Biochemist: A phenylalanine in a target loop, with three binder side chains gathered against it, marks this site. The target is a DUF6193 family natural product biosynthesis protein: MRPDAGPNPATEPPAPEPPTTEPPAPERPDFRAALARGPEAAVEAAWQLKMLNWGERHRERGGDPASPLAGLLRLLRAAHAEPRLRRLMPGTSHFSLWFSLSTTYPSVAAGPTITEPLRGGGYLVRFRTDEDPVPAATAEEAVALIVASLPADLGEVFNHPVEQGR

The starting binder is a nanobody: EVQLQASGGGLVQAGGSLRLSCAASGSVDSPLYMAWYRQSPGKERELVAKSIGDYIPQADSVKGRFTISNDAAKNTVDLQMNSLKPEDTAVYYCNAFILYESGGYSSFLRVWGQGTQVTVSS

Folding the sequences together gives this model.
């Protein structure tokens, strides 16, 4: 017994219409494959993986919109919408967001900030060893603070050289 | 040391306009943001508007009437106030959040200017 096939077009599945120019976002990119294509591809894959992985964890924890995890997801989306941050390698630690120029370990700091989402909304933007974080009411305000803190001569993202026994 | 100089206050009739200016002086590379706050008689100090690069959060009560602009090269922020109402009467304070680098350390300093009185007569 199988479900009613209905007027399914004969032998071929209902593939989505092909896009004219841009590829579809992969459901779960392969980071190692992206890394092999270059640092920009690795960064794009990392952003998608961050959103996917934290989104899954948010659902697993009950989806509380007031949680710091929900705050991190809002922050990731706002930061990804910003071109000056979207080009950087995103890192997360204990629900906090930071950025790197290197796409793999060891990280190379891209700007001085680590941004912590707060329960109930809002954020604390910390500046390296500064004990006095700057509060931000929204993810967009936090992103603006992060961007404002970036060095004017911030370099391009890069892959660490591949070791071949040297 | 960093100082903020606020200017441009005064007495104006309702419906009129004023332009406030705030300039940072001293050893300042570039402020992270500059902002205007105000304090009316009997009320708590409130944010009027901030300029954080291109991001400009502002109070709902002034949207459409006040415009903040900054000149990062001169470390100034201006507040153009149009369609002024008697409830805009307040002491206006500028504020900056400034990068401070010393001895290989980076930290940020919050600086307040002296207030400038704006009085809007009906």
């Amino acid at each position: 017994m199988r479900p009613d096939a209905g007027p399914n077009p004969a032998t071929e599945p209902p593939a989505p219409e092909p896009p004219t120019t841009e590829p579809p976002a992969p459901e779960r990119p392969d980071f190692r494959a992206a890394l092999a294509r270059g640092p920009e591809a690795a960064v794009e894959a990392a952003w998608q993986l961050k959103m996917l992985n934290w989104g899954e964890r948010h659902r697993e924890r009950g989806g509380d919109p007031a949680s710091p995890l929900a705050g991190l997801l809002r922050l990731l989306r706002a930061a990804h919408a910003e071109p000056r941050l979207r080009r950087l390698m995103p890192g997360t630690s204990h629900f906090s967001l930071w950025f790197s120029l290197s796409t793999t370990y060891p990280s190379v700091a891209a700007g001085p900030t680590i941004t912590e989402p707060l329960r109930g909304g809002g954020y604390l933007v910390r500046f390296r060893t500064d004990e006095d974080p700057v509060p931000a009411a929204t993810a967009e305000e936090a992103v603006a603070l992060i961007v404002a803190s970036l060095p004017a001569d911030l370099g391009e993202v890069f892959n660490h050289p591949v070791e071949q026994g040297r | 040391e960093v100082q903020l100089q606020a200017s441009g206050g005064g007495l104006v009739q309702a419906g009129g306009s004023l332009r406030l200016s705030c300039a940072a002086s001293g050893s300042v590379d570039s402020p992270l943001y500059m902002a205007w706050y105000r304090q009316s008689p009997g009320k708590e100090r409130e944010l009027v508007a901030k300029s954080i690069g291109d991001y400009i959060p502002q109070a709902d009560s002034v949207k459409g009437r006040f415009t903040i602009s900054n000149d990062a090269a001169k470390n100034t922020v201006d507040l153009q106030m149009n369609s002024l109402k008697p409830e805009d009467t307040a002491v206006y304070y500028c504020n900056a959040f400034i990068l401070y680098e010393s001895g290989g350390y980076s930290s940020f300093l919050r600086v307040w200017g002296q207030g400038t009185q704006v009085t809007v007569s009906s």

How do they meet?

Structural biologist: The structures are predictions, and every verdict on binding comes from scoring their interfaces, with nothing measured. Numbering is sequential along each chain, not by an antibody scheme. That phenylalanine is target F127. Beside it lie strand residue V134, a loop carrying D132, and a helical face from E140 to S149. Each trial is compared with the working design, the best so far.

Biochemist: The first trial is Y33I+Y55F. In the binder, Y33 of CDR1 touches target L145, and Y55 of CDR2 lies against target E140, E141 and A144. What happens?

Structural biologist: It ranks worse, with no reliable binding pose. One ring and both hydroxyls go at once, so neither edit can be singled out.

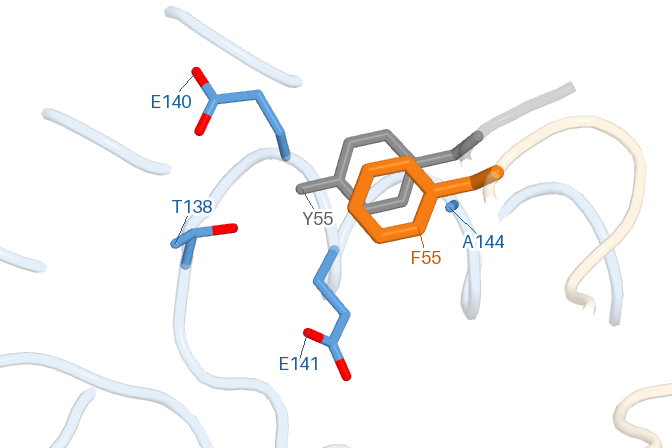
Y55F near target T138, E140, E141 and A144, with the old side chain gray, the new one orange and the target blue. These views use one predicted model apiece and draw its polar contacts as dashes; the discussion ignores those that don't recur across predictions.

Biochemist: What about F108Y+R110Q in CDR3? F108 rests on target F127, while R110 forms a salt bridge with target D132 and a hydrogen bond to the P133 backbone.

Structural biologist: The modelled interface deteriorates, and the binder's placement becomes uncertain. Glutamine cannot form a salt bridge, which may matter, though the edits are not separated.

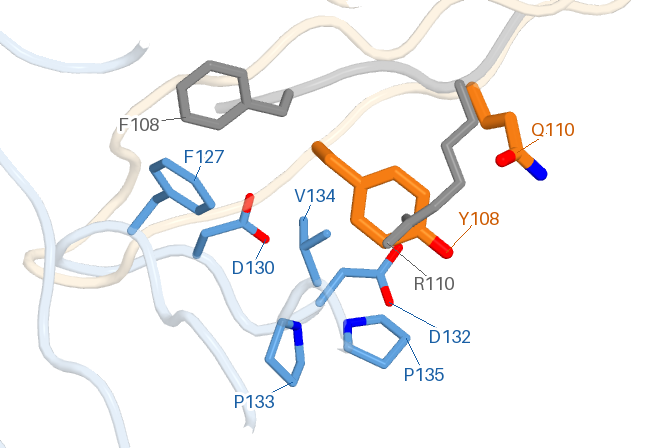
F108Y+R110Q laid onto the earlier pose, near target F127, D132 and P133.

Biochemist: And F108R+R110W, at those same contacts?

Structural biologist: It is inferior by the score, again without a dependable pose. Plausibly a charge suits F127 poorly, or tryptophan suits the acidic loop poorly.

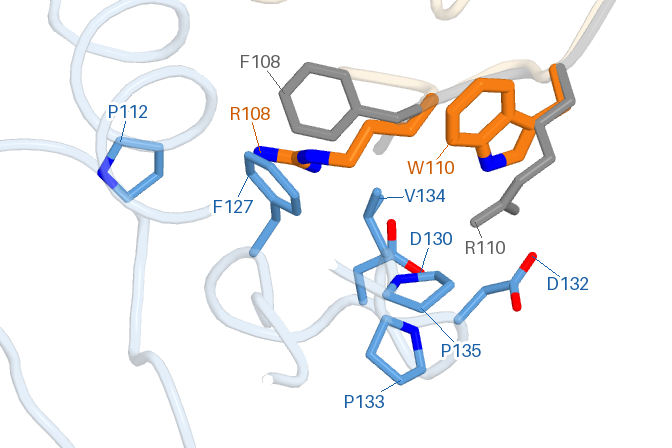
F108R+R110W on the earlier pose, beside target P112, F127, D132 and P133.

Biochemist: Next is I52V+F97Y. I52 in CDR2 meets target A144 and L145, and F97 in CDR3 meets target F127 and V134.

Structural biologist: The pair is predicted to destabilize the complex, and no clear pose emerges. Removing a carbon could loosen one nonpolar contact, while adding a hydroxyl could disturb the other.

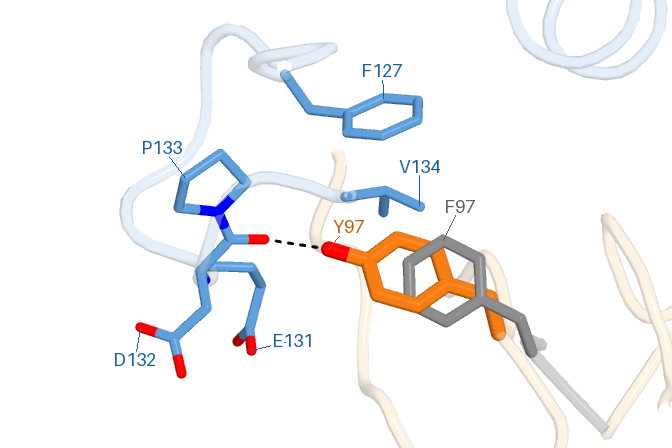
F97Y among target F127, E131, D132, P133 and V134.

Biochemist: S102G alters a CDR3 serine with no consistent target contact. How does it fare?

Structural biologist: It ranks worse and leaves the pose unresolved. Contacts don't explain that, though glycine might loosen the loop.

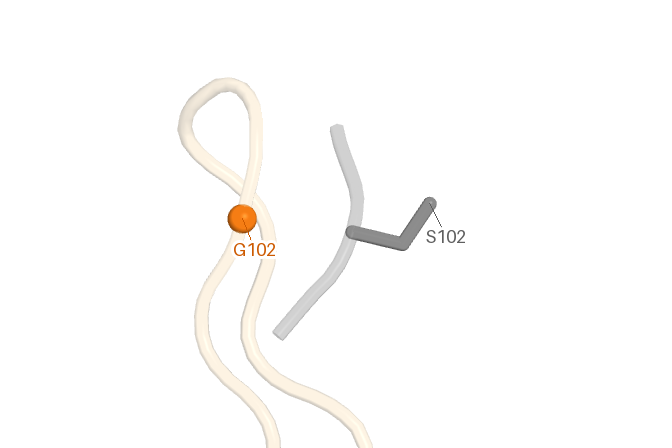
S102G on the earlier pose, with no target residue close enough to draw.

Biochemist: Y33H+Y55H replaces the tyrosines over target L145 and over E140, E141 and A144.

Structural biologist: That is inferior by the score, with no trustworthy pose. Histidine is smaller and more polar, so it may cover the helix less well.

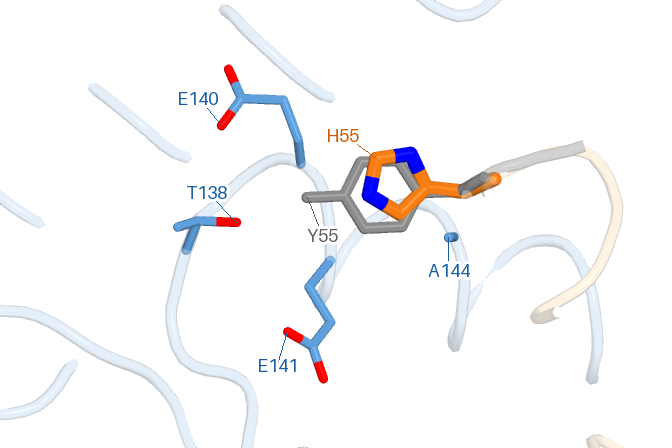
Y55H on the earlier pose, near target T138, E140, E141 and A144.

Biochemist: What of L32I? This CDR1 leucine sits against target F127, A148 and S149.

Structural biologist: The modelled interface improves, and this becomes the working design. I32 keeps all three partners, and binder F108 now also reaches target R128. Branching closer to the backbone may fit the space between loop and helix better.

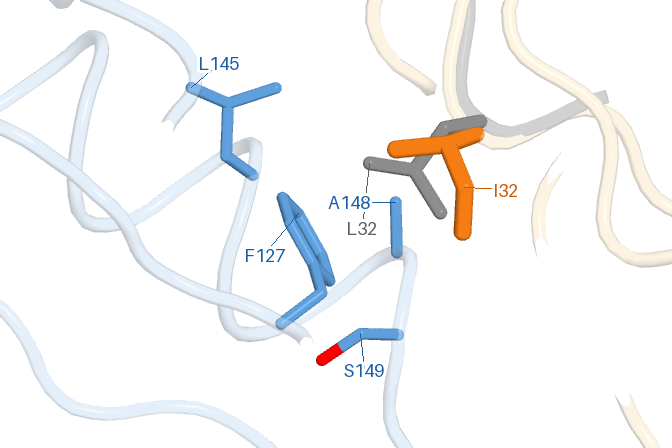
L32I with target F127, L145, A148 and S149.

Biochemist: Then comes Y55D+F97R. In this design Y55 hydrogen-bonds to target T138 besides its helix contacts, and F97 still meets F127 and V134.

Structural biologist: It ranks far worse, and the binder has no reliable placement. Aspartate would face two glutamates and arginine a nonpolar patch, so either could be costly.

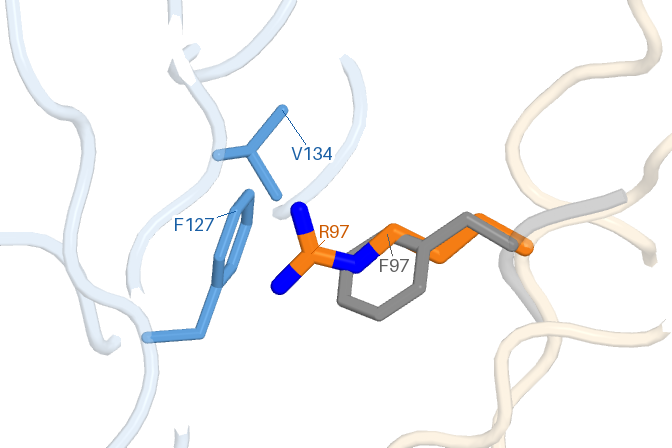
F97R on the earlier pose, beside target F127 and V134.

Biochemist: How about F108Y+L109G? F108 touches target F127, R128 and E131, while L109 has no lasting contact.

Structural biologist: This is superior by the score, and both edits stay. Y108 lies against target P112 and F127, G109 remains without a steady partner, and binder R110 regains its hydrogen bond to the P133 backbone. Glycine may let the loop settle differently, but the credit cannot be divided. Tyrosine at 108 is evidently acceptable in this setting.

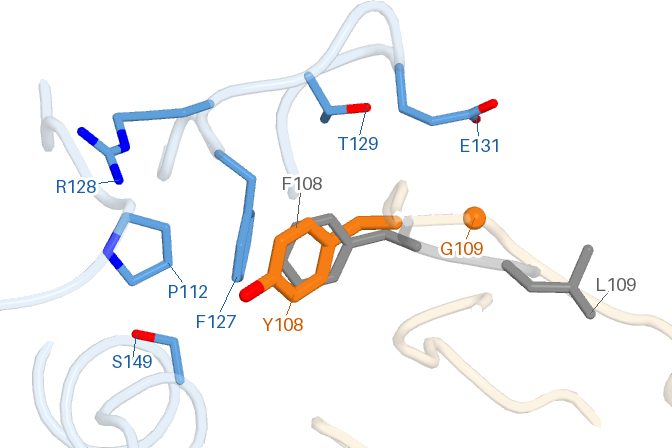
F108Y+L109G near target P112, F127, R128 and E131.

Biochemist: Y55A trims the side chain that contacts target T138, E140, E141 and A144.

Structural biologist: It is predicted to destabilize the complex greatly, with no clear pose left. A methyl group probably cannot cover the helix as the ring does.

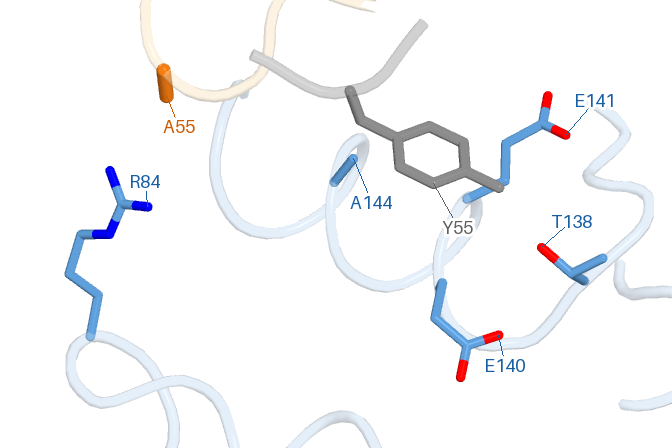
Y55A on the earlier pose, near target T138, E140, E141 and A144.

Biochemist: And Y55N, facing the same partners?

Structural biologist: The modelled interface deteriorates sharply. N55 retains only A144. Binder K50 gains a hydrogen bond to the target P135 backbone, but R110 loses its bond to P133, and binder E101 comes near the like-charged target D153. A small polar group seems a poor substitute for the ring.

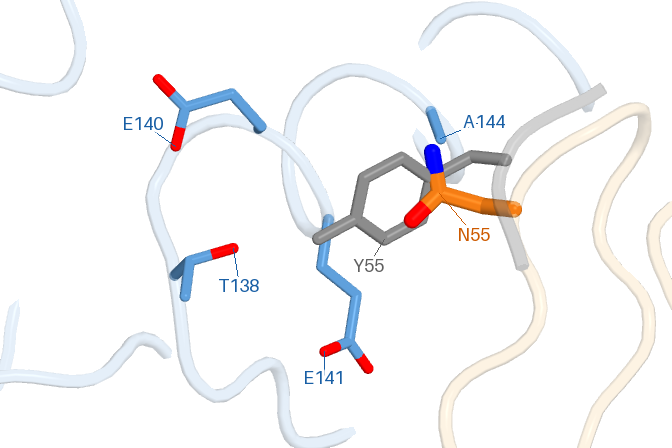
Y55N with target T138, E140, E141 and A144.

Biochemist: Y55R+Y108M replaces that tyrosine and the one against target P112 and F127. What follows?

Structural biologist: The variant is far inferior by the score and lacks a dependable pose. Arginine could in principle pair with the glutamates, but giving up two flat rings may outweigh that.

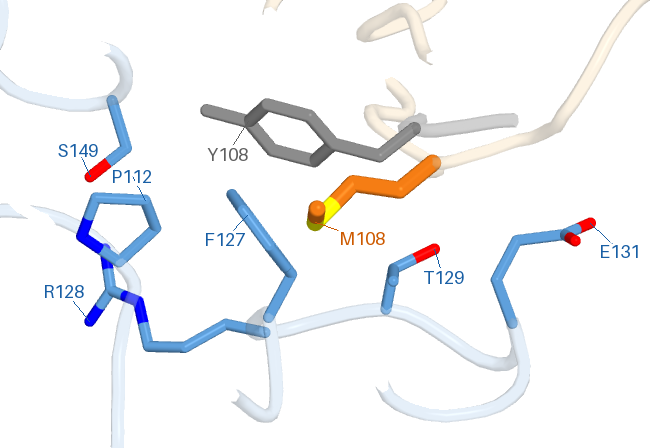
Y108M on the earlier pose, near target P112, F127, R128 and E131.

Biochemist: Now I32F+K50F. I32 meets target F127, A148 and S149, and K50 in CDR2 forms a salt bridge with target E141.

Structural biologist: It ranks far worse, with the pose uncertain. A ring may crowd position 32, and phenylalanine at 50 forfeits the charge pair. Either could be responsible.

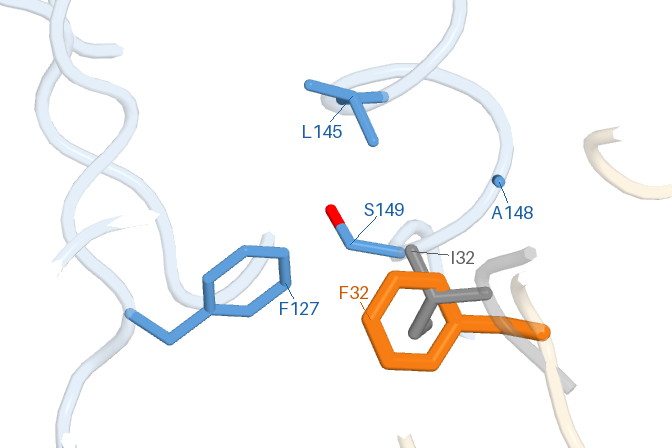
I32F on the earlier pose, among target F127, L145, A148 and S149.

Biochemist: What about Y33F+F97M? Y33 currently touches target V134 and L145, and F97 touches F127 and V134.

Structural biologist: The modelled interface deteriorates. F33 keeps both partners, whereas M97 holds only F127, and binder R110 now lies against V134. That suggests methionine fills the patch less well, although the missing hydroxyl at 33 could contribute.

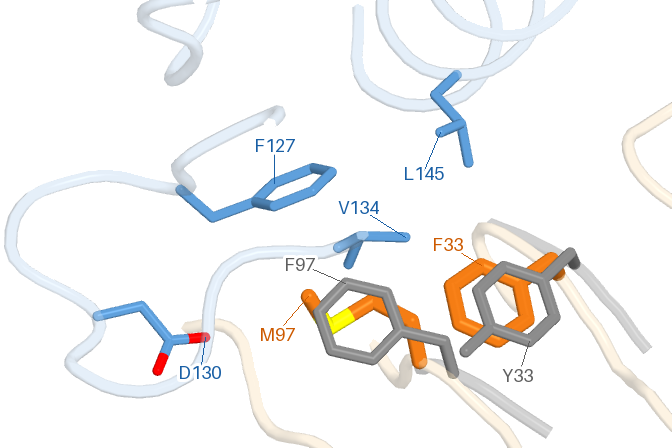
Y33F+F97M with target F127, D130, V134 and L145.

Biochemist: And Y33N alone, over target V134 and L145?

Structural biologist: A large destabilization is predicted, and no reliable pose remains. A short polar amide is probably poor cover for two hydrophobic side chains.

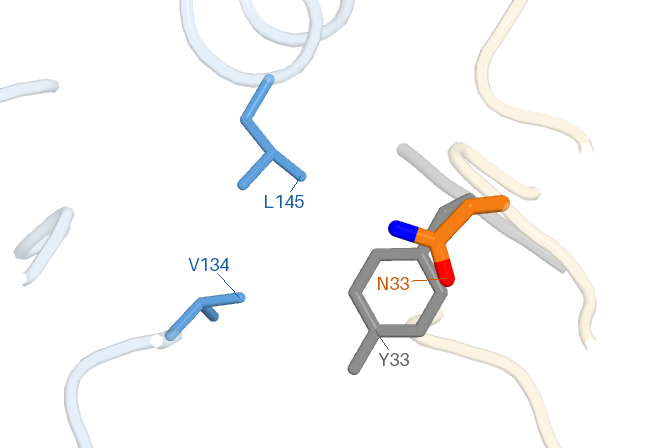
Y33N beside target V134 and L145.

Biochemist: Next, I52V+R110D. I52 rests on target A144 and L145, and R110 here hydrogen-bonds to the backbone of target D132 and P133.

Structural biologist: It is far inferior by the score, with no settled placement. Aspartate cannot donate those bonds and brings negative charge toward an acidic loop. The shorter valine may also cost something.

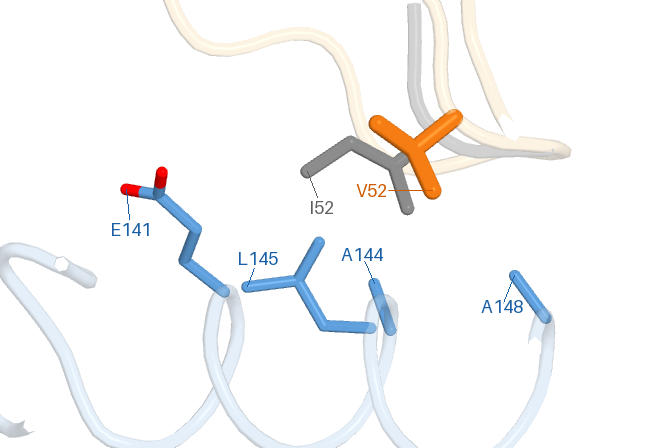
I52V on the earlier pose, near target E141, A144, L145 and A148.

Biochemist: How does Y55F+S107R do? Y55 has its T138 hydrogen bond and helix contacts, and S107 in CDR3 has no regular partner.

Structural biologist: It ranks better and becomes the working design. F55 keeps target E140, E141 and A144 without the hydrogen bond, while R107 only grazes target T129. Neither edit is isolated, but the ring appears to matter more than the hydroxyl. That casts suspicion on Y33I in the first trial, although the background differs.

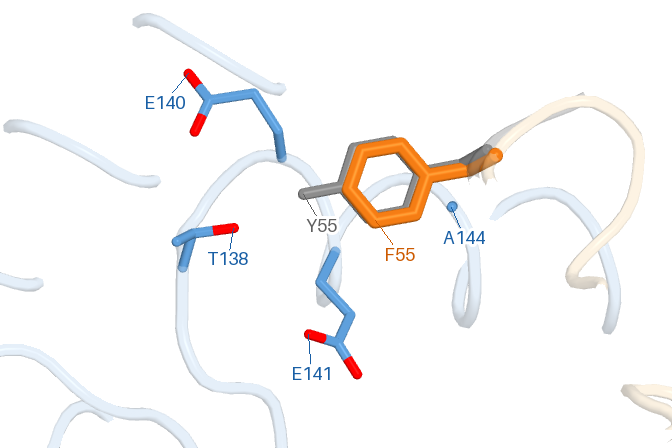
Y55F against target T138, E140, E141 and A144.

Biochemist: And S30Q+P57L? S30 in CDR1 makes no steady contact, and P57 in CDR2 touches target E141.

Structural biologist: The pair is predicted to stabilize the complex, and both are kept. Q30 hydrogen-bonds to the backbone of target A148 and L150, and L57 stays against E141. Glutamine's longer reach may secure the end of the helix, though leucine could share the credit.

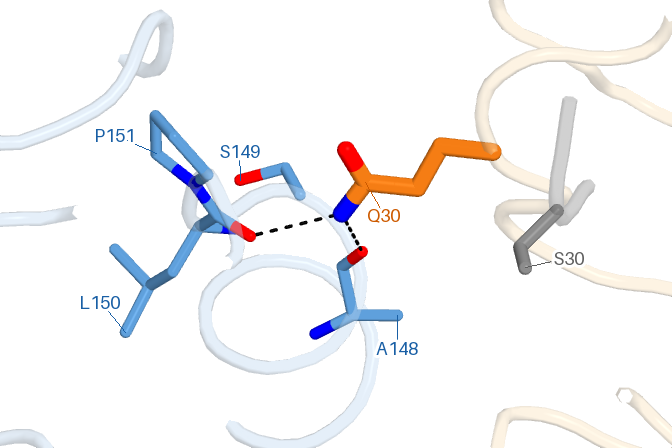
S30Q near target A148, S149, L150 and P151.

Biochemist: Which design is best overall?

Structural biologist: That last one, carrying S30Q+L32I+Y55F+P57L+S107R+F108Y+L109G. It ranks far better than the start, and its interface is predicted with confidence. Its sequence is: EVQLQASGGGLVQAGGSLRLSCAASGSVDQPIYMAWYRQSPGKERELVAKSIGDFILQADSVKGRFTISNDAAKNTVDLQMNSLKPEDTAVYYCNAFILYESGGYSRYGRVWGQGTQVTVSS

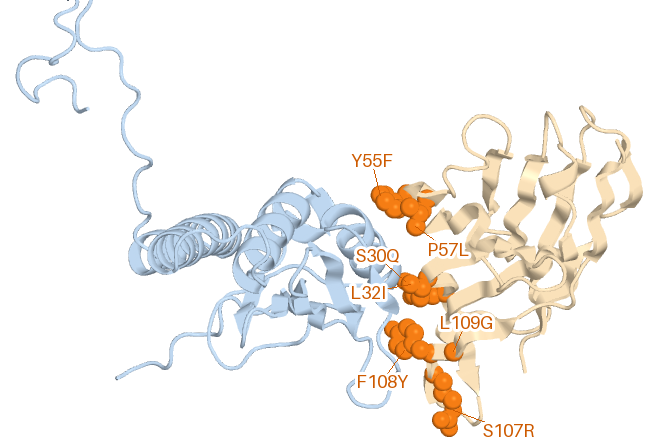
The final complex, with the target pale blue, the binder pale orange and side chains that differ from the start as orange spheres.

Biochemist: So what does this target want from a binder?

Structural biologist: The predictions favor nonpolar cover for target F127 and the neighboring helix. Around F127, that means isoleucine at binder position 32, phenylalanine at 97 and an aromatic ring at 108. Along the helix, it means tyrosine at 33 and isoleucine at 52 over L145, and a phenylalanine or tyrosine ring at 55, even beside the glutamates. At the edges, Q30 and R110 donate hydrogen bonds to the target backbone. Neither starting salt bridge appears in the final interface.

The clearest things to avoid are small replacements for the rings at 33 and 55, along with glycine at 102. The predictions also disfavor charge at 55, 97 or 108, a ring at 32, and giving up K50, I52 or R110, but that evidence comes only from paired edits.